Mutating a minibinder against a stress-response A/B barrel protein

The target is a stress-response A/B barrel domain-containing protein from an Actinomycetes bacterium, possibly one domain of a longer chain. The site is a largely helical face, with small nonpolar side chains bordered by charged ones.

Target sequence: MIRRIVLFKKKAEASKEEFQTAVEALAPLDKRIPDIASWWVSVNVGKDGLWDAALAADFKDASALAIYNDHPEHVAVATVIAGVSEFAVFDAEI

Starting binder, 86 residues: MVLKAITAFFESEDGSKAALVVLIHYEDKNGNVYWWLVAYIIERDENGEVEYLDWESYEVSDDEEEALAEFERQKEIAKAILEALQ

Predicted structure:
Amino acid sequence: MIRRIVLFKKKAEASKEEFQTAVEALAPLDKRIPDIASWWVSVNVGKDGLWDAALAADFKDASALAIYNDHPEHVAVATVIAGVSEFAVFDAEI
Amino acid sequence: MVLKAITAFFESEDGSKAALVVLIHYEDKNGNVYWWLVAYIIERDENGEVEYLDWESYEVSDDEEEALAEFERQKEIAKAILEALQ
């Protein structure tokens, strides 16, 4: 099982509303991409946090992760959030 | 790999509704090239609960002119839905 963690920081020039909508567009991907084993996306509610949103996703194996990475629906919404945020990606075996 | 991306974003005046339309020109790991469109229409209630009122995702065409025309069509549909819901 592979767990991916992504942390997002809204770019200063992007609007709060545009960033929020980009995060919300990520949320239903698990319903559209069957290779996603678990899925969680949220904005940060903490006042002192560096990061504005986070994603946690589980994939059965590296093959499932690769299918997800290359999936047009993921690529489309990921491209949007990459345009409005900086981000860090961490993949771990679990 | 994303070769080209075009995004349109619309929001209702009070922020309760939003639309996102994305067109990508994309090459997958096998070298297949797509013009792919994704569109979302979202409504937020008083409690911040999100409803996905409309969702479209499909390969448009291998022709750029047709893909751009479809993007414009979907953009106008999204704006019309947001206006009708306000």

The binder lays a four-stranded sheet across two stretches of the target, roughly E17 to R32 and N69 to V84. Structures and outcomes alike are computed rather than measured, with the effect of each change inferred from a prediction of the complex. Each candidate is built on and compared with the incumbent, the best design so far. Target residues are labelled as such, and all others belong to the binder.

Provided T7R, I42V and W55Y are present, the binder's hold on the target is predicted to tighten. On strand 1, R7 keeps the contact T7 made with target V80 and is long enough to add a salt bridge to target E18. On strand 3, I42 rested on target E24, while the shorter V42 only grazes the surface. On strand 4, Y55 keeps the tryptophan's contact with target R32, and also meets target P28 and hydrogen bonds to target E73. The new polar pairings may explain the gain, though no mutation is isolated. All three pass into the new incumbent.

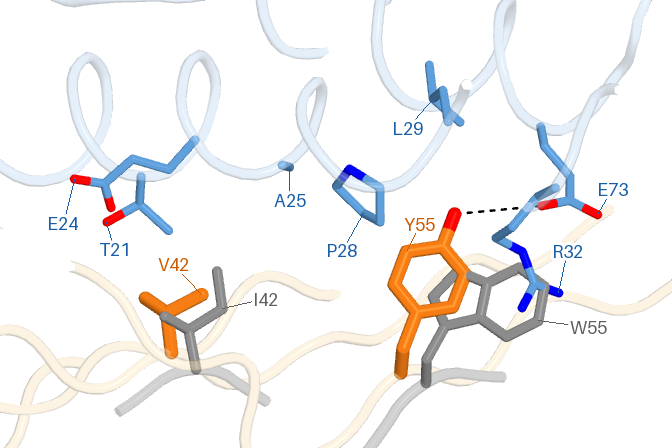
W55Y and I42V near target T21, E24, P28, R32 and E73, with old side chains in gray, new ones in orange and target residues in blue. Throughout, dashed lines are the polar contacts of just the one model drawn; the text counts only contacts that most of the models share.

Looking at F9Q, Y26F and V38F, the predicted binding verdict is strongly unfavorable. The candidate has no reliable placement, so only the old contacts offer clues. F9 covered target E17, E18 and T21 with a ring that glutamine lacks. Y26 hydrogen bonded to target D70, which phenylalanine's side chain cannot do, and a ring at position 38 may crowd target A76. The incumbent stays.

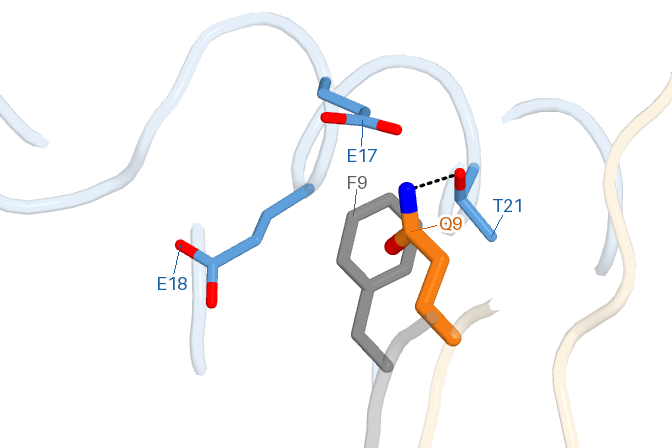
F9Q beside target E17, E18 and T21.

Entry for the R7V, Y40D and R44L variant. Predicted verdict: a severely impaired binder, with no trustworthy pose. Losing the arginines removes the charges that paired with target E18 and E24. Aspartate replaces a ring that lay on target T21 and A25, bringing a negative charge toward an already acidic helix. Any of these could be costly, and none is kept.

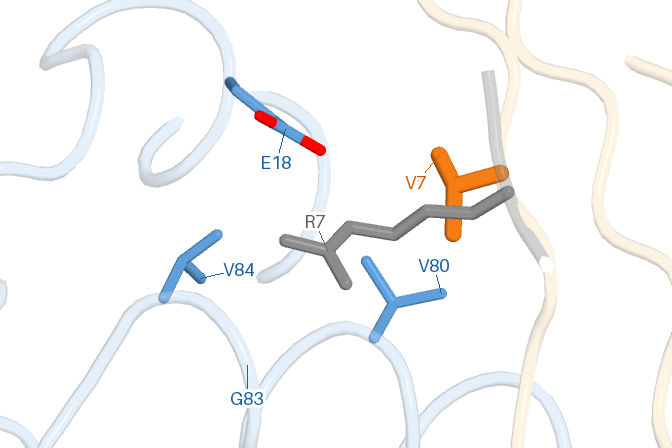
R7V overlaid on the earlier pose, with target E18, V80, G83 and V84.

Note re Y40L: greatly improves predicted affinity for the target. On strand 3, tyrosine touched target T21 and A25, whereas leucine touches only A25. Its neighbors gain, however: V38 reaches target V77, and Y55 settles against target A25 and hydrogen bonds to its backbone. A compact nonpolar side chain seems to let the sheet seat better on the helix. This candidate becomes the incumbent.

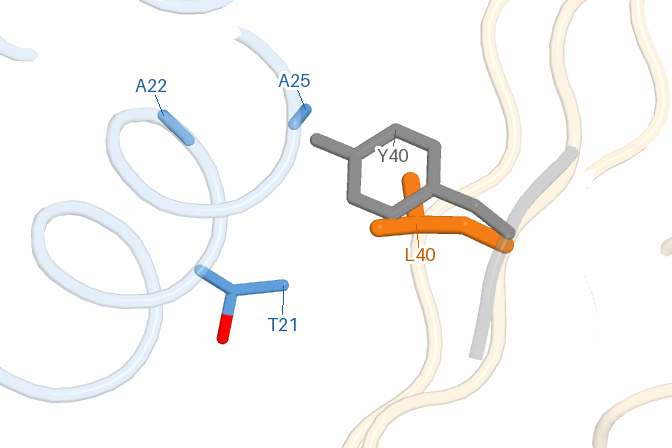
Y40L beside target T21, A22 and A25.

The F9Y, K29Y and Y55L variant loses much of its predicted affinity. Y9 retains the partners of F9, but Y29 gives up the lysine's hold on target D70 and finds no stable replacement. L55 leaves target A25, P28 and R32 for target E73 and A76, and has no hydroxyl to offer a hydrogen bond. The binder shifts, and I24 loses target V75. The contacts point toward positions 29 and 55 without separating them, and the incumbent stands.

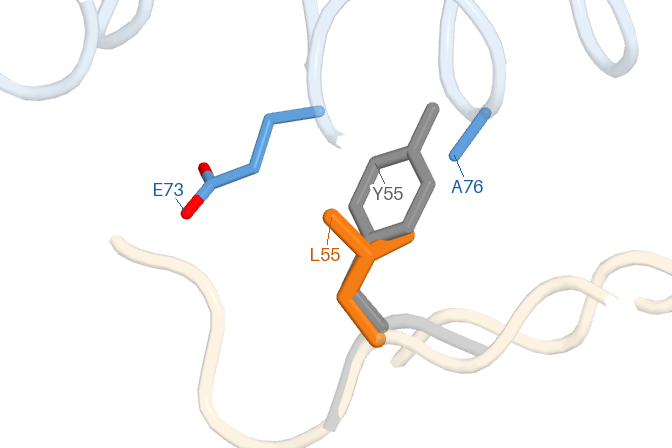
Y55L with target E73 and A76, the old binder overlaid on the new pose.

Provided I24F, V42Y and V50H are present, the modelled hold on the target loosens sharply. No dependable pose emerges. I24, on strand 2, sat against target V75, A76 and T79, while V42 skimmed target T21 and E24 and V50 leaned on the same glutamate. Rings in place of these branched side chains may be too bulky for the fit. The candidate is dropped.

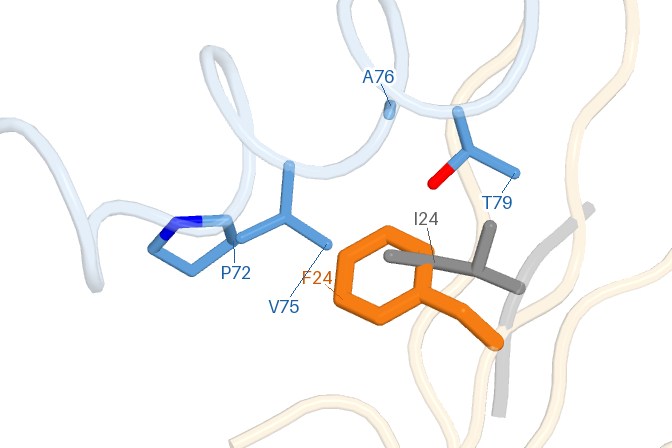
I24F beside target P72, V75, A76 and T79.

Looking at Y52K, Y55E and S57K, the computed verdict is heavily unfavorable, and the binder's position becomes uncertain. On strand 4, both tyrosines lay against target P28, Y52 hydrogen bonded to the backbone of target E24, and S57 bonded to target E73. Flexible charged chains probably make poor substitutes for flat rings against a proline, even with opposite charges nearby. Nothing carries forward.

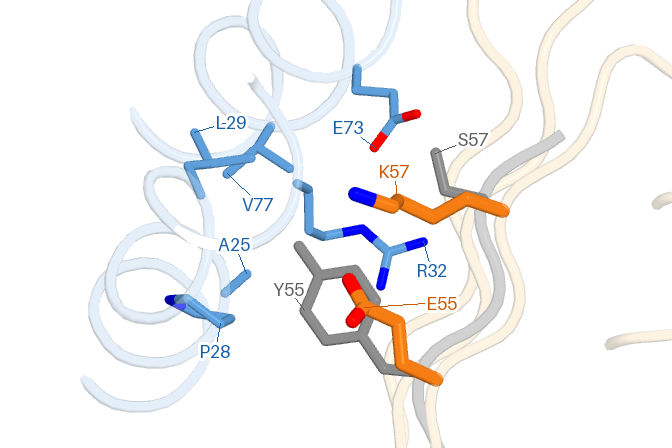
Y55E and S57K overlaid on the earlier pose, with target A25, P28, R32 and E73.

Entry for the R7L, E11Y and Y52F variant. Predicted verdict: a much weaker binder, without a credible pose. Leucine cannot keep the salt bridge to target E18, and F52 lacks the hydroxyl for bonding to the backbone of target E24. Y11 removes a like charge beside target E17, but any benefit is hidden in the combined result. The incumbent remains.

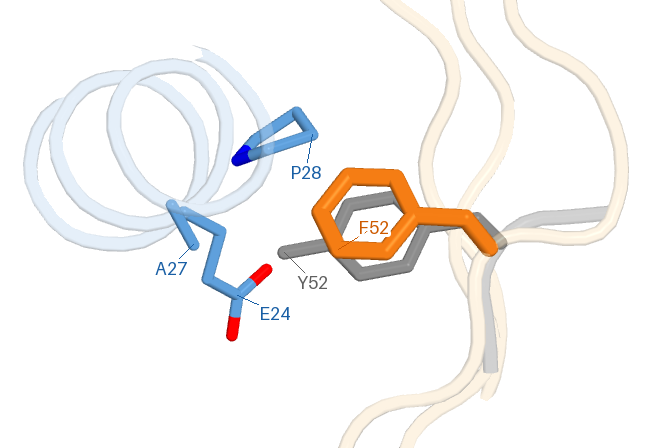
Y52F beside target E24, A27 and P28.

Note re E11Q: leaves predicted affinity about as it is. Glutamine keeps the contact with target E17 while removing the close approach of negative charges. That repulsion apparently costs little, perhaps because water screens it. The incumbent keeps E11.

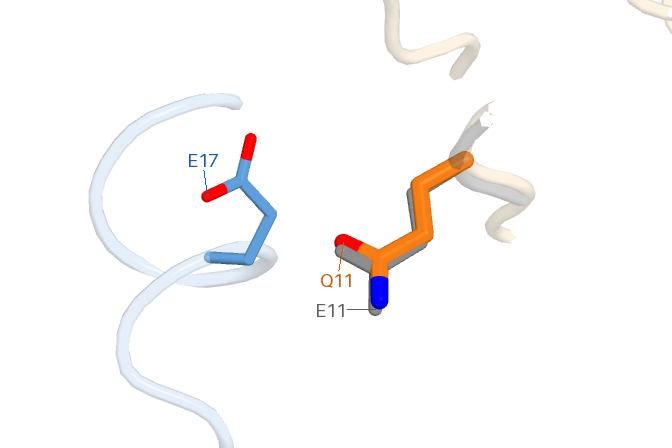
E11Q beside target E17.

The V22R, K29Q and Y55H variant suffers a large drop in predicted affinity and cannot be placed with confidence. V22 lay on target A76 and V80, a nonpolar patch ill suited to a long charged arginine. Glutamine could in principle keep the backbone bond from position 29 to target D70, while histidine may be too short to reproduce the tyrosine's bond to target A25. The blame cannot be divided, and all three are discarded.

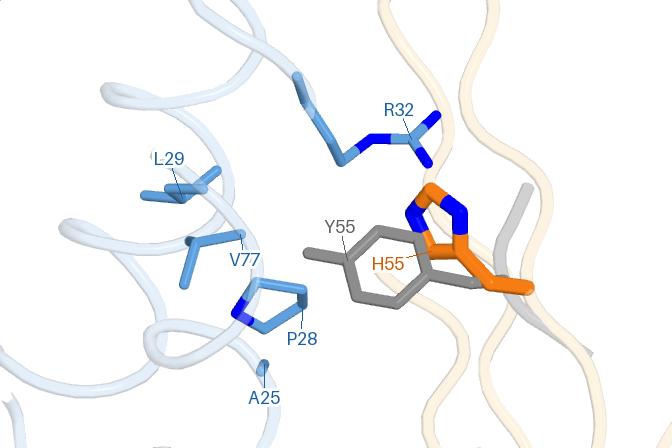
Y55H overlaid on the earlier pose, with target A25, P28, R32 and V77.

Provided M1G, K29S and V38A are present, the hold on the target is expected to tighten. Position 1 makes no lasting contact before or after. In the loop, S29 keeps the lysine's backbone hydrogen bond to target D70 and adds a side-chain bond, a pairing well suited to a short hydroxyl. V38 rested on target V77, whereas A38 only brushes target A76 and V77. Y55 gains a backbone bond to target R32, and S57 loses its bond to target E73. Serine is a plausible contributor, but the credit belongs to the set, which forms the new incumbent.

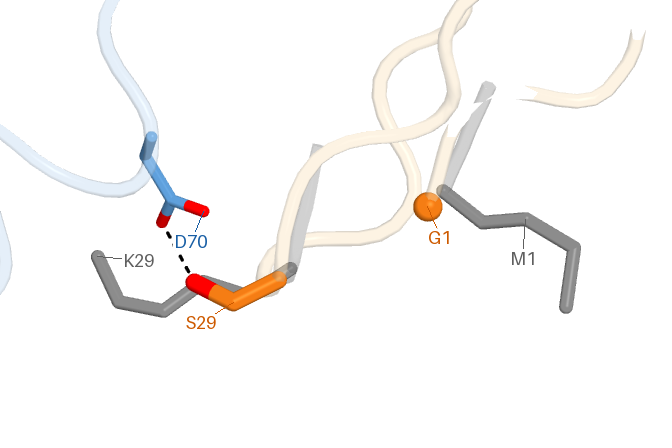
K29S and M1G, with target D70.

Looking at A5I, S29P and R44Q, the predicted verdict is deeply unfavorable, with no convincing pose. Proline has neither a backbone NH nor a hydroxyl to donate to target D70. Glutamine cannot replace the salt bridge from R44 to target E24, and isoleucine adds bulk where A5 just reached target T79. The incumbent is unchanged.

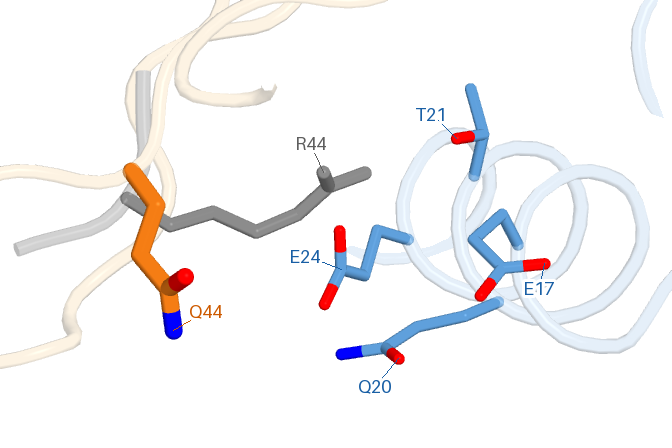
R44Q beside target E17, Q20, T21 and E24.

Entry for the I24P variant. Predicted verdict: a greatly impaired binder. Of the isoleucine's partners, target V75, A76 and T79, proline keeps only T79. The pose moves, with R7 leaving target V80 and picking up target E13. Lost nonpolar contact is a likely cause, and proline may also distort the strand. I24 stays.

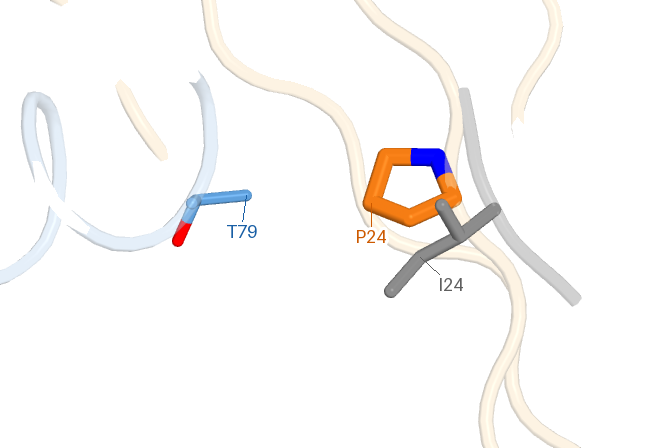
I24P with target T79, the old binder overlaid on the new pose.

Note re I24Y: greatly weakens predicted affinity. Tyrosine likewise keeps only target T79, and the binder shifts. V22 loses target A76 and Y26 loses its bond to target D70, while Y52 gains target A25 and R32. Since a smaller and a larger residue both fare badly alone, this spot appears to need the shape of isoleucine, which is retained.

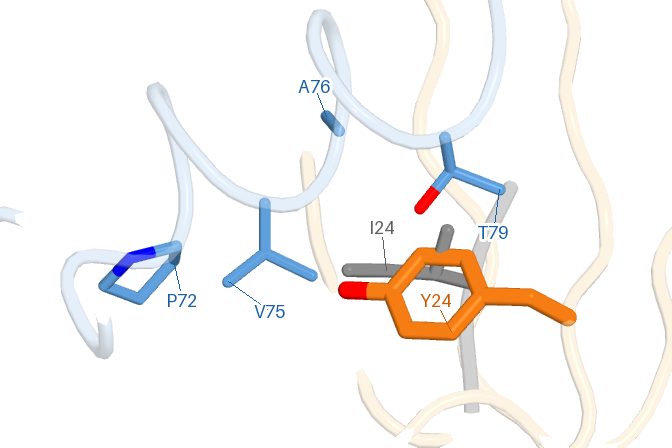
I24Y beside target P72, V75, A76 and T79.

The R7V, V22F and Y26F variant loses a great deal of modelled affinity, and its placement is unresolved. It gives up the groups that bonded to target E18 and D70, and puts a large ring where valine fitted against target A76 and V80. Greater hydrophobicity does not seem to make up for lost polar pairing or fit. The candidate is set aside.

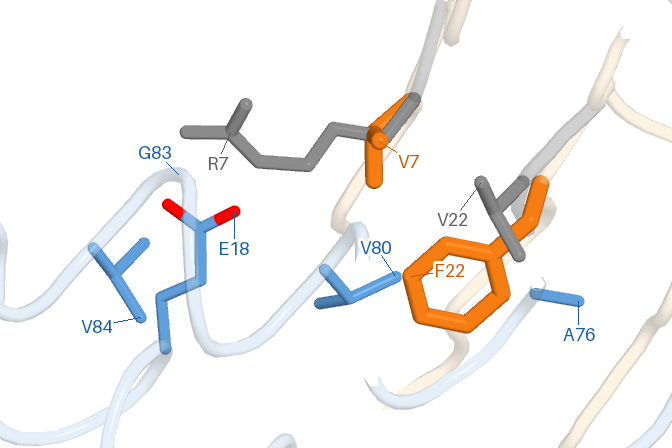
R7V and V22F overlaid on the earlier pose, with target E18, A76, V80, G83 and V84.

Provided E11K, L20A and R44E are present, the predicted hold loosens greatly. K11 hydrogen bonds to target Q20 rather than pairing with target E17, and A20 retains only a trace of the leucine's contact with target V80. E44 turns a salt bridge with target E24 into a meeting of like charges. The binder shifts and R7 loses its bridge to target E18. The reversal at position 44 is a natural suspect, though not tested alone. The incumbent holds.

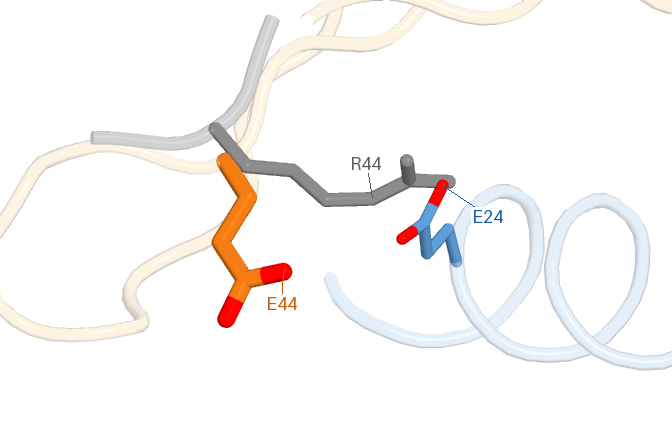
R44E with target E24, the old binder overlaid on the new pose.

Looking at A18L, S29R and L40F, the computed verdict is strongly unfavorable. A18 grazed target T21, and L18 now meets target E17. R29 keeps the backbone bond to target D70, adds a salt bridge to it and reaches target A66. F40 spreads over target T21, E24 and A25. These gains do not explain the decline, but Y55 loses its contact and bond with target A25, both of which arrived with Y40L. A ring at position 40 may again be holding the sheet away. None of the three is kept.

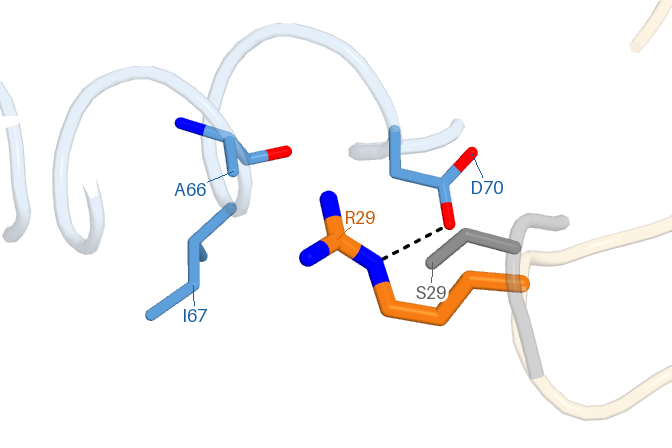
S29R beside target A66, I67 and D70.

The best design overall carries M1G, T7R, K29S, V38A, Y40L, I42V and W55Y. It is predicted to bind far better than the start, with a confidently modelled interface.

Final sequence: GVLKAIRAFFESEDGSKAALVVLIHYEDSNGNVYWWLAALIVERDENGEVEYLDYESYEVSDDEEEALAEFERQKEIAKAILEALQ

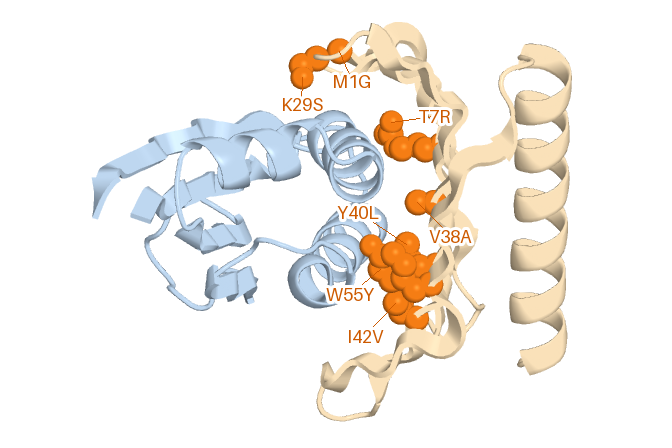
The final complex, with the target in pale blue, the binder in pale orange and the side chains that differ from the start as orange spheres.

The predictions favor a close nonpolar fit surrounded by specific polar pairings. The firmest evidence, from single mutations, supports leucine at position 40 against target A25 and isoleucine at position 24 against target V75, A76 and T79. L20 and V22 extend that aliphatic surface over target V80. At position 11, glutamate and glutamine serve about equally.

On the less certain evidence of combined mutations, the predictions favor arginines at 7 and 44 for target E18 and E24, and Y26 with a small hydrogen bond donor at 29 for target D70. They also favor F9 over target E17, E18 and T21, and tyrosines at 52 and 55 that cover target P28 and bond to the nearby backbone. They disfavor rings at 24 and 40, proline at 24, negative charge facing target E24, and trading the bonding arginines and tyrosines for purely nonpolar side chains.